A binder for this site on the DUF6457 domain-containing protein from Actinomycetaceae had to cover a largely helical surface where aliphatic and aromatic side chains were mixed with charged ones. Burying nonpolar groups is generally favorable, but burying a charge or hydrogen-bonding group without a partner has a cost. The complexes described here were all modelled, and their binding outcomes were predicted rather than measured.

Target sequence: MEHRDDPQKMEQMREWLTRAAQTIEVDKDVALDLEPDLLKLAQMTAHHTSRPGTPLTAFLVGLATGQVGGDNDAMVATARAKIASLIADIEQNFVEDSK

Starting design, a 64-residue minibinder with three helices: MDIEKVEKLLEELFENFKGENKEAAFAIFAFLLFYQAGREGKEGNLREILEVFLKFYKRYLEQN

Each candidate was made from, and compared with, the best design up to that point, called the parent. All substitutions were in the binder.

## Candidate 1: p.Leu46Asn

With p.Leu46Asn, predicted binding was improved, and this candidate became the parent. Position 46, in the binder's third helix, made no steady contact with the target as either leucine or asparagine, so the contacts did not explain the gain.

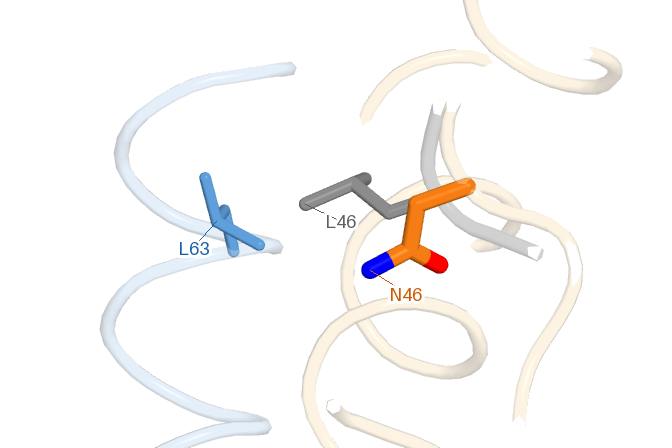
The p.Leu46Asn site and target Leu63, with the old side chain in gray, the new one in orange and the target residue in blue. Each close-up shows one of several predicted models, with close polar atoms joined by dashes; the discussion ignores those that don't recur across predictions.

## Candidate 2: p.Glu12His

Predicted binding was reduced by p.Glu12His, and the parent was kept. Glu12, in the binder's first helix, had formed a salt bridge with target Arg19, whereas histidine rested against target Trp16. The new ring contact apparently did not make up for the lost charge pair.

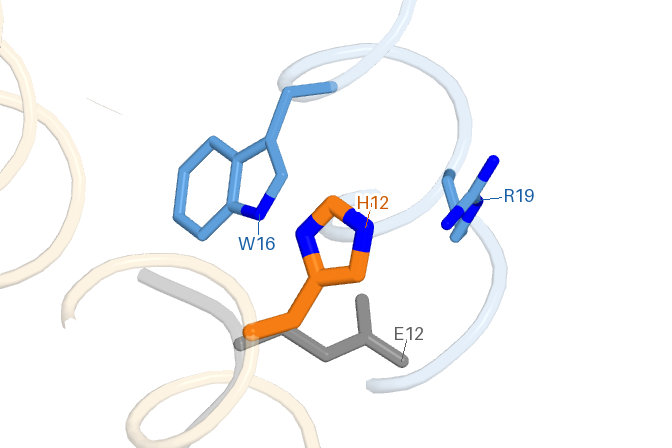
Close-up of p.Glu12His with target Trp16 and Arg19.

## Candidate 3: p.Tyr60Ala

The substitution p.Tyr60Ala reduced predicted binding and was dropped. From the third helix, binder Tyr60 had lain against target Arg51 and Pro55 and hydrogen-bonded to the Arg51 backbone. Alanine kept no steady contact, probably because a methyl group could not span that distance.

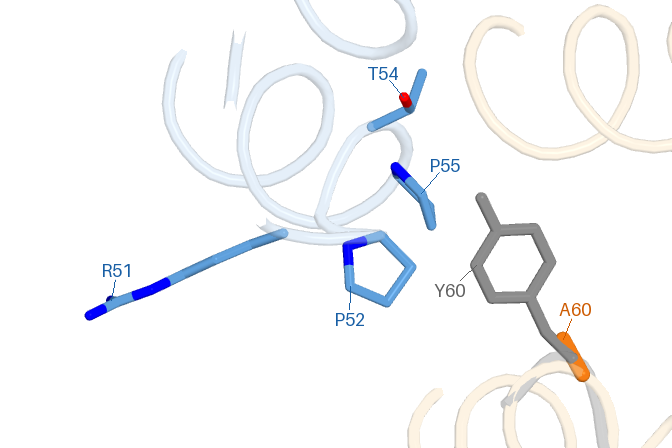
The p.Tyr60Ala site beside target Arg51, Pro52, Thr54 and Pro55.

## Candidate 4: p.Phe53Ala

For p.Phe53Ala, predicted binding was reduced, leaving the parent in place. Binder Phe53, in the third helix, had only grazed target Pro55, Leu56 and Phe59. Alanine retained a faint contact with Phe59, while binder Gln36 gained one with target Ile24. The ring may have mattered more than its light contacts suggested, perhaps by supporting the binder's own fold.

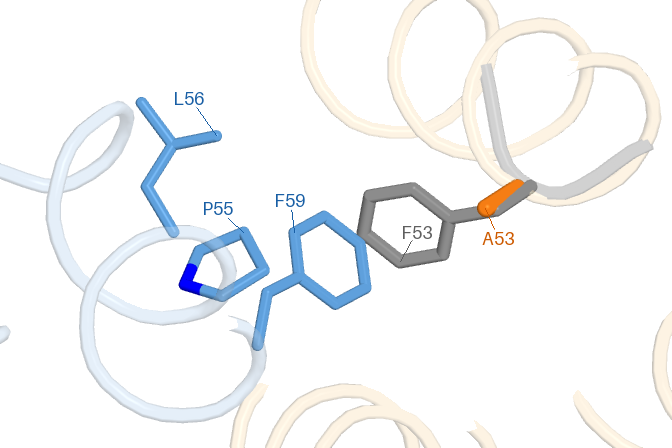
Close-up of p.Phe53Ala with target Pro55, Leu56 and Phe59.

## Candidate 5: p.Phe26Leu + p.Leu33Phe

Under p.Phe26Leu + p.Leu33Phe, predicted binding was greatly reduced, and neither substitution was kept. Both lay in the binder's second helix. Leu26 still met target Pro55, and Phe33 pressed on target Ile24, which leucine had only brushed.

The first helix also changed its contacts: binder Lys5 left target Thr23, and binder Leu9 gained contacts with target Trp16 and Arg19. Moving the aromatic bulk may have disturbed the fit, but the two effects could not be separated.

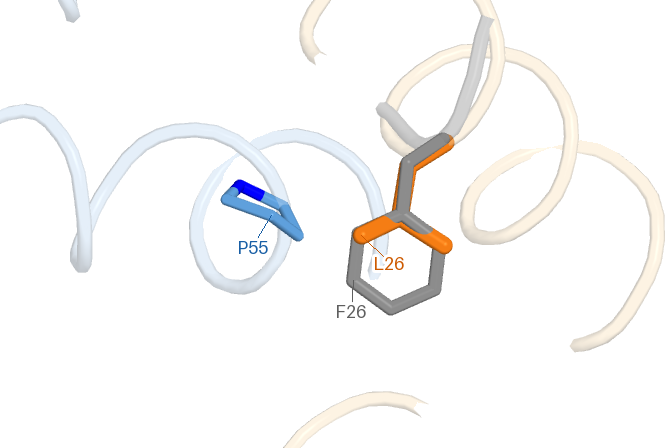
The p.Phe26Leu substitution beside target Pro55.

## Candidate 6: p.Phe53Leu

Predicted binding was reduced with p.Phe53Leu, so the parent stood. Leucine made firmer contact with target Phe59 than the original ring had, but no longer skimmed target Pro55 and Leu56. Taken with the alanine result, this suggested that the position needed the size or flat shape of phenylalanine as well as nonpolar character.

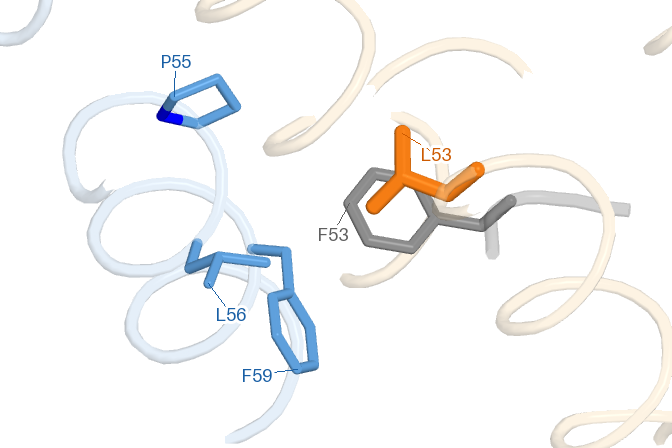
Close-up of p.Phe53Leu with target Pro55, Leu56 and Phe59.

## Candidate 7: p.Phe34Gly + p.Gln36Lys

The pair p.Phe34Gly + p.Gln36Lys left predicted binding essentially unchanged and was not adopted. In the second helix, binder Phe34 had covered target Phe59 and Leu63, whereas glycine made a backbone-to-backbone hydrogen bond with Leu63. Binder Lys36 traded glutamine's contact with target Val26 for packing on target Ile24 and a hydrogen bond to its backbone. The new interactions may have offset the missing ring.

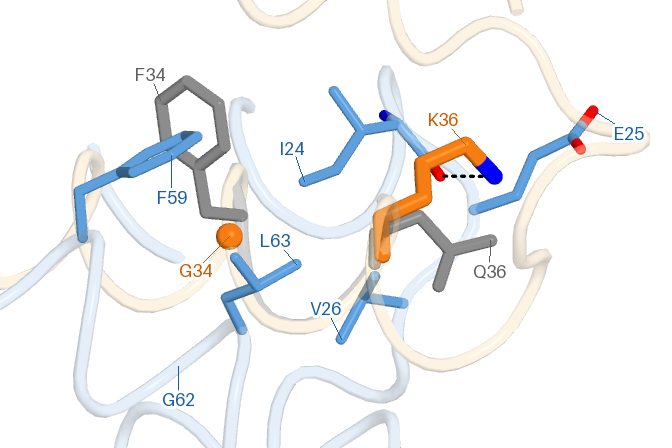
The p.Phe34Gly + p.Gln36Lys sites with target Ile24, Glu25, Val26, Phe59, Gly62 and Leu63.

## Candidate 8: p.Phe31Val

With p.Phe31Val, predicted binding was sharply reduced, and the candidate was discarded. Binder Phe31, midway along the second helix, had filled a nonpolar pocket lined by target Leu34, Leu38, Ala58, Val61, Gly62 and Ala79. Valine reached only Leu38 and Ala58, and binder Ala30 lost contact with target Phe59. The short, branched side chain probably left much of the pocket empty.

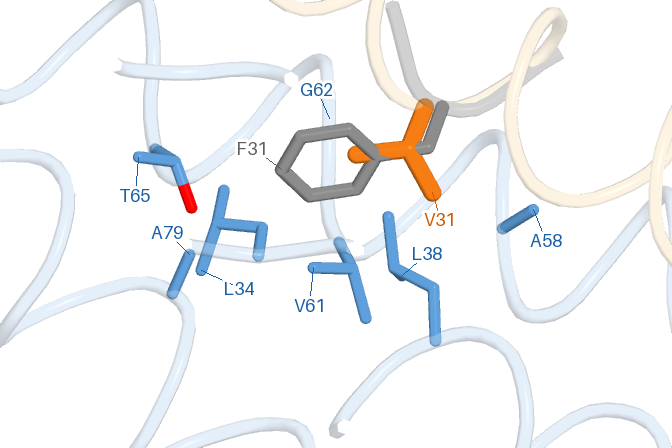
Close-up of p.Phe31Val among target Leu34, Leu38, Ala58, Val61, Gly62, Thr65 and Ala79.

## Candidate 9: p.Lys5His + p.Phe34Tyr

Together, p.Lys5His + p.Phe34Tyr reduced predicted binding, and the parent was retained. In the binder's first helix, His5 touched target Thr23 as lysine had. Binder Tyr34 kept the contacts with target Phe59 and Leu63. A hydroxyl beside these nonpolar residues could have been costly, but the similar contacts offered no clear explanation, and neither substitution was tested alone.

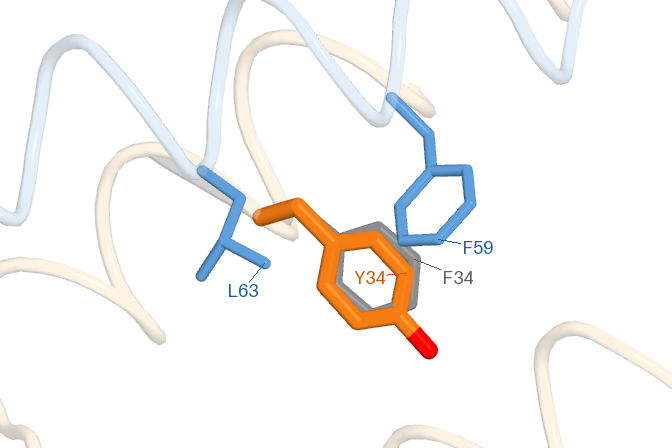
The p.Phe34Tyr substitution beside target Phe59 and Leu63.

## Candidate 10: p.Gln36Glu + p.Tyr60Phe

Predicted binding was reduced for p.Gln36Glu + p.Tyr60Phe, and both were dropped. Binder Glu36 stayed on target Val26 but brought a negative charge close to target Glu25. Binder Phe60, lacking the tyrosine hydroxyl, held on to target Pro55 but lost the packing and hydrogen bonding with target Arg51. Charge repulsion, the lost contacts or both could have been responsible.

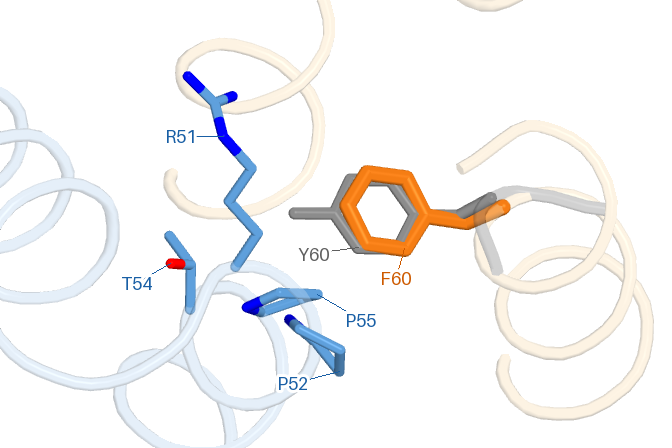
Close-up of p.Tyr60Phe with target Arg51, Pro52, Thr54 and Pro55.

## Candidate 11: p.Phe34Leu

On its own, p.Phe34Leu reduced predicted binding and was not carried forward. Leucine met the same target residues, Phe59 and Leu63, while binder Leu50 and Phe53 gained contacts with target Phe59 and Leu56, respectively. The contacts did not account for the decline. Since glycine had been tolerated alongside p.Gln36Lys, lost bulk was also an unconvincing explanation.

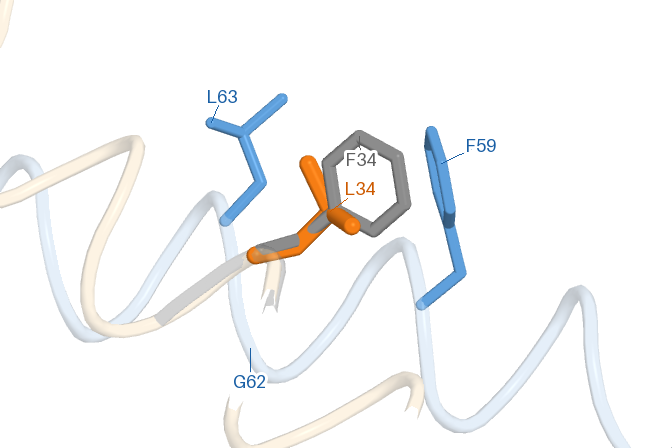
The p.Phe34Leu site with target Phe59, Gly62 and Leu63.

## Candidate 12: p.Tyr35Thr

When p.Tyr35Thr was introduced, predicted binding was reduced, and the parent stayed. Binder Tyr35, in the second helix, had spread across target Val26, Val30, Gly62, Thr65, Gly66 and Met75. Threonine touched only Gly62, hydrogen-bonding to its backbone, and binder Glu23 lost its salt bridge with target Arg51. Local hydrogen bonding seemed a poor replacement for a broad ring lying over small residues.

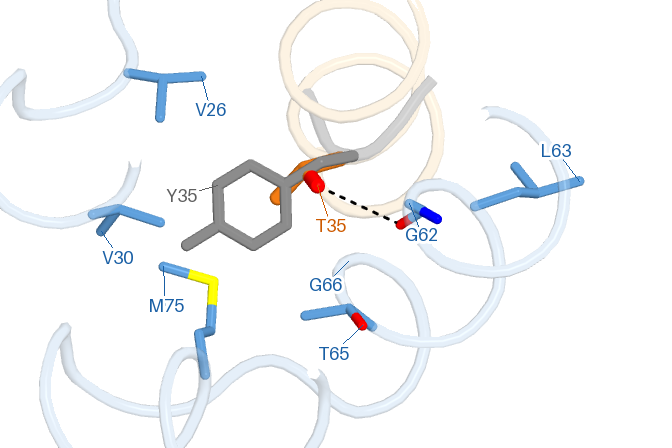
Close-up of p.Tyr35Thr with target Val26, Val30, Gly62, Leu63, Thr65, Gly66 and Met75.

## Candidate 13: p.Asn21Asp

Predicted binding was more or less unchanged by p.Asn21Asp, which was not kept. Near the start of the second helix, binder Asn21 had made only glancing contact with target Lys9 and Met13. Aspartate settled against Lys9 and formed a salt bridge with it. The cost of taking water away from the charges may have cancelled their attraction.

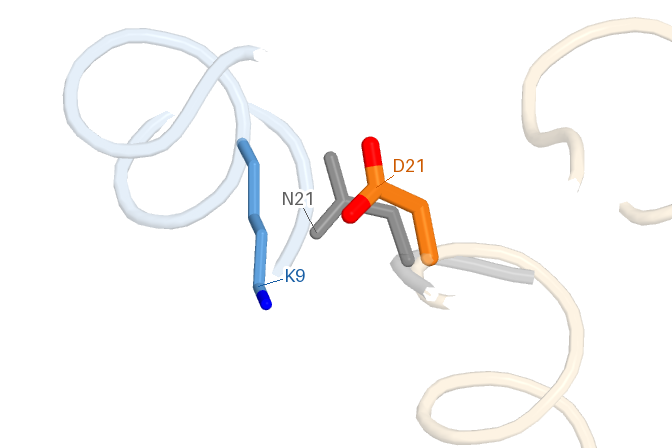
The p.Asn21Asp substitution beside target Lys9.

## Candidate 14: p.Asn21Ile + p.Phe34Gly

With p.Asn21Ile + p.Phe34Gly, predicted binding was improved, and this became the new parent, still carrying Asn46. Where asparagine had hardly made contact, binder Ile21 nestled against target Glu2, His3, Lys9, Met10 and Met13. Nearby, binder Lys18 and Glu20 gained backbone hydrogen bonds with target Glu2. Binder Gly34 again exchanged ring packing for a backbone hydrogen bond with target Leu63, and binder Tyr60 lost its packing on target Arg51 and its hydrogen bond to that residue's backbone.

Isoleucine plausibly gave the methionines a nonpolar partner and helped hold the target's N-terminal loop. Neither substitution was tested alone, however, so the gain belonged to the pair.

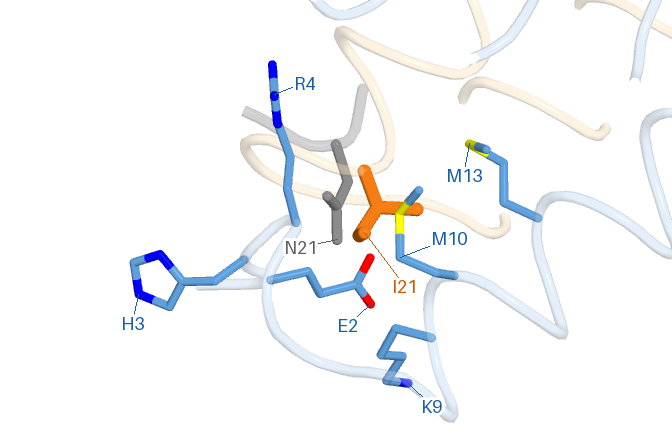
Close-up of p.Asn21Ile with target Glu2, His3, Arg4, Lys9, Met10 and Met13.

## Candidate 15: p.Glu12Asp + p.Phe31Ala

The combination p.Glu12Asp + p.Phe31Ala reduced predicted binding and was set aside. Binder Asp12 preserved the hydrogen bond that glutamate made to target Trp16 in this parent but, being shorter, lost the salt bridge with target Arg19. Binder Ala31 reached only target Leu38 and Ala58 in the pocket. Both losses echoed earlier candidates, though their shares here were unknown.

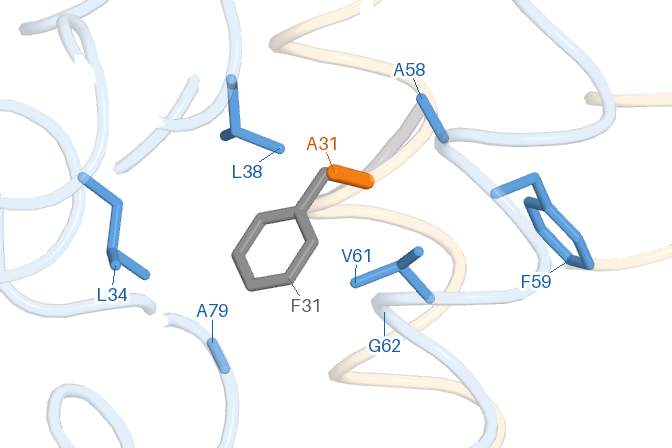
The p.Phe31Ala site among target Leu34, Leu38, Ala58, Phe59, Val61, Gly62 and Ala79.

## Candidate 16: p.Gln36Lys + p.Arg39Ile

For p.Gln36Lys + p.Arg39Ile, predicted binding was about unchanged, and the parent was kept. Binder Lys36 stayed on target Val26, adding contact with target Ile24 and a hydrogen bond to its backbone. Late in the second helix, binder Ile39 retained arginine's contact with target Met75 but not with Gly66. Either the effects balanced or both were small.

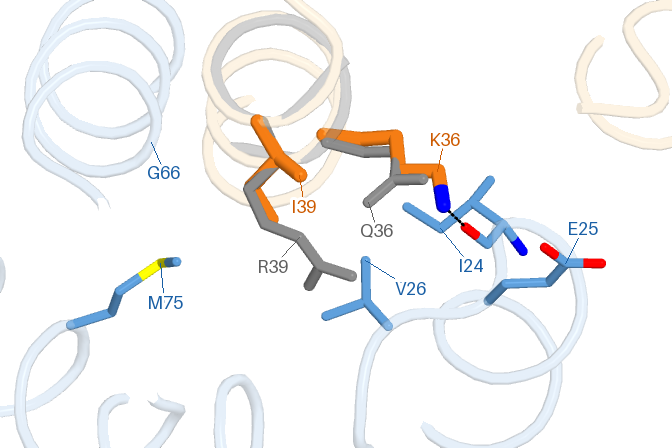
Close-up of p.Gln36Lys + p.Arg39Ile with target Ile24, Glu25, Val26, Gly66 and Met75.

## Candidate 17: p.Ala24Val + p.Leu50Tyr

Predicted binding was reduced with p.Ala24Val + p.Leu50Tyr, and neither was adopted. In the second helix, binder Val24 pressed on target Met13 and Leu39, which alanine had only grazed. In the third, binder Tyr50 met target Phe59 as leucine had. Binder Tyr35, Arg39 and Tyr57 lost their packing on target Val30, Met75 and Pro52, respectively, so added bulk at either position may have shifted the binder.

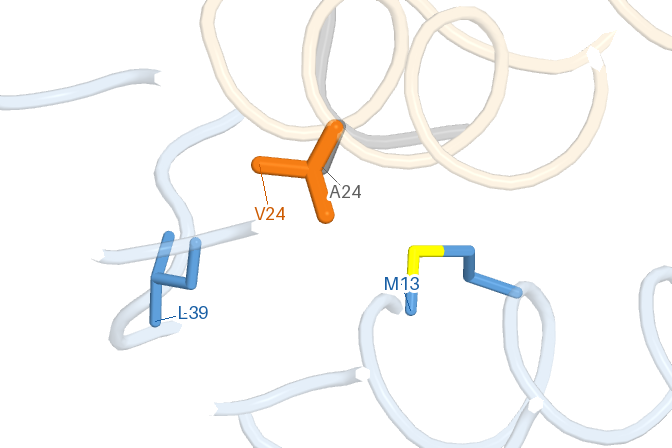
The p.Ala24Val substitution beside target Met13 and Leu39.

## Candidate 18: p.Ala25Leu

The substitution p.Ala25Leu reduced predicted binding and was dropped. In the second helix, leucine kept alanine's contact with target Met13 and extended to target Trp16. Binder Glu20, however, lost its hydrogen bonds to the backbone of target Glu2 and Arg4 and its contact with His3. The larger side chain may have crowded this corner and displaced the target's N-terminal loop.

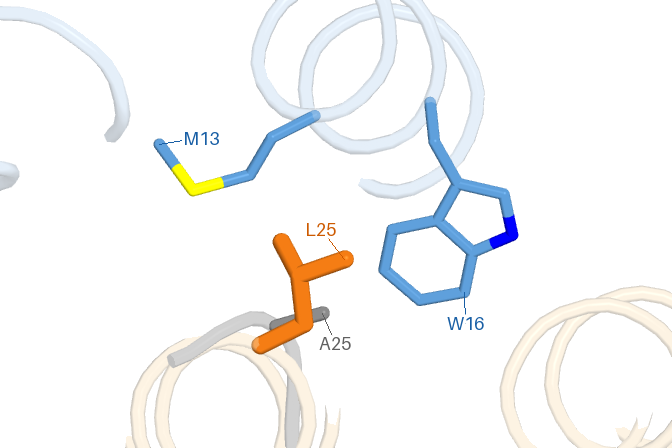
Close-up of p.Ala25Leu with target Met13 and Trp16.

## Candidate 19: p.Leu9Ala + p.Ala27Ile

Under p.Leu9Ala + p.Ala27Ile, predicted binding was effectively unchanged, so the parent remained. In the first helix, binder Leu9 had lain across target Trp16, Ala20 and Thr23. Alanine kept Ala20 and made a backbone hydrogen bond to Trp16, while binder Val6 gained contacts with target Thr23 and Ile24. In the second helix, binder Ile27 firmed up alanine's faint contacts with target Thr54 and Pro55. Packing seemed to have been redistributed without net benefit.

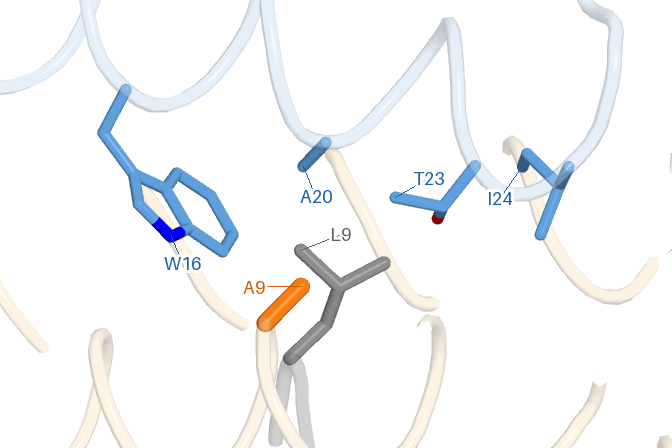
The p.Leu9Ala site with target Trp16, Ala20, Thr23 and Ile24.

## The final design and what the predictions favored

The best design was candidate 14, carrying p.Asn21Ile + p.Phe34Gly + p.Leu46Asn. Its predicted binding was greatly improved over the starting design, and its interface was modelled with confidence.

Final sequence: MDIEKVEKLLEELFENFKGEIKEAAFAIFAFLLGYQAGREGKEGNNREILEVFLKFYKRYLEQN

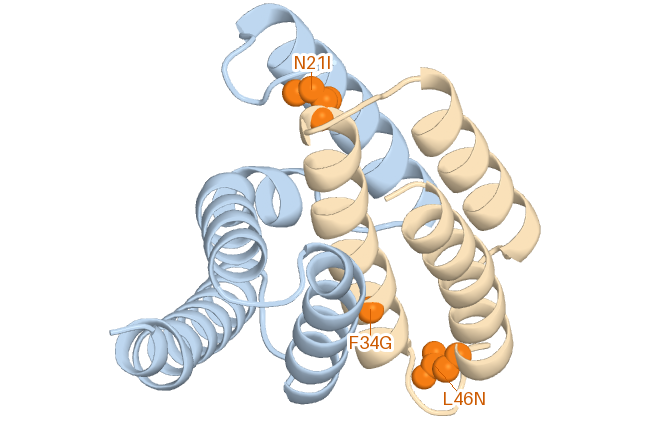
The whole final complex, with the target in pale blue, the binder in pale orange and the side chains that differ from the start as orange spheres.

The predictions favored an interface built on the binder's aromatic residues. Phe31 filled the pocket around target Leu38, Ala58 and Val61, and Tyr35 covered target Gly62 and Gly66. In the third helix, phenylalanine was preferred at position 53 and tyrosine at 60, both near target Pro55. Smaller side chains at all of these positions reduced predicted binding.

Toward the edges, the models favored glutamate at binder position 12, long enough to reach target Arg19, and alanine at 25, beside target Met13. They also favored isoleucine at 21 together with glycine at 34, and asparagine at 46 for reasons the contacts did not reveal. Positions 9, 27, 36 and 39 tolerated certain paired substitutions.

Changes to avoid included leucine at binder position 25 or 34 and, most strongly, valine at 31 or the swap of phenylalanine and leucine between 26 and 33. An acid at 36 near target Glu25, tyrosine at 34 and extra bulk at 24 or 50 were suspect, though each was seen only in combination. An added contact or salt bridge did not by itself ensure better predicted binding, especially when existing contacts were lost elsewhere.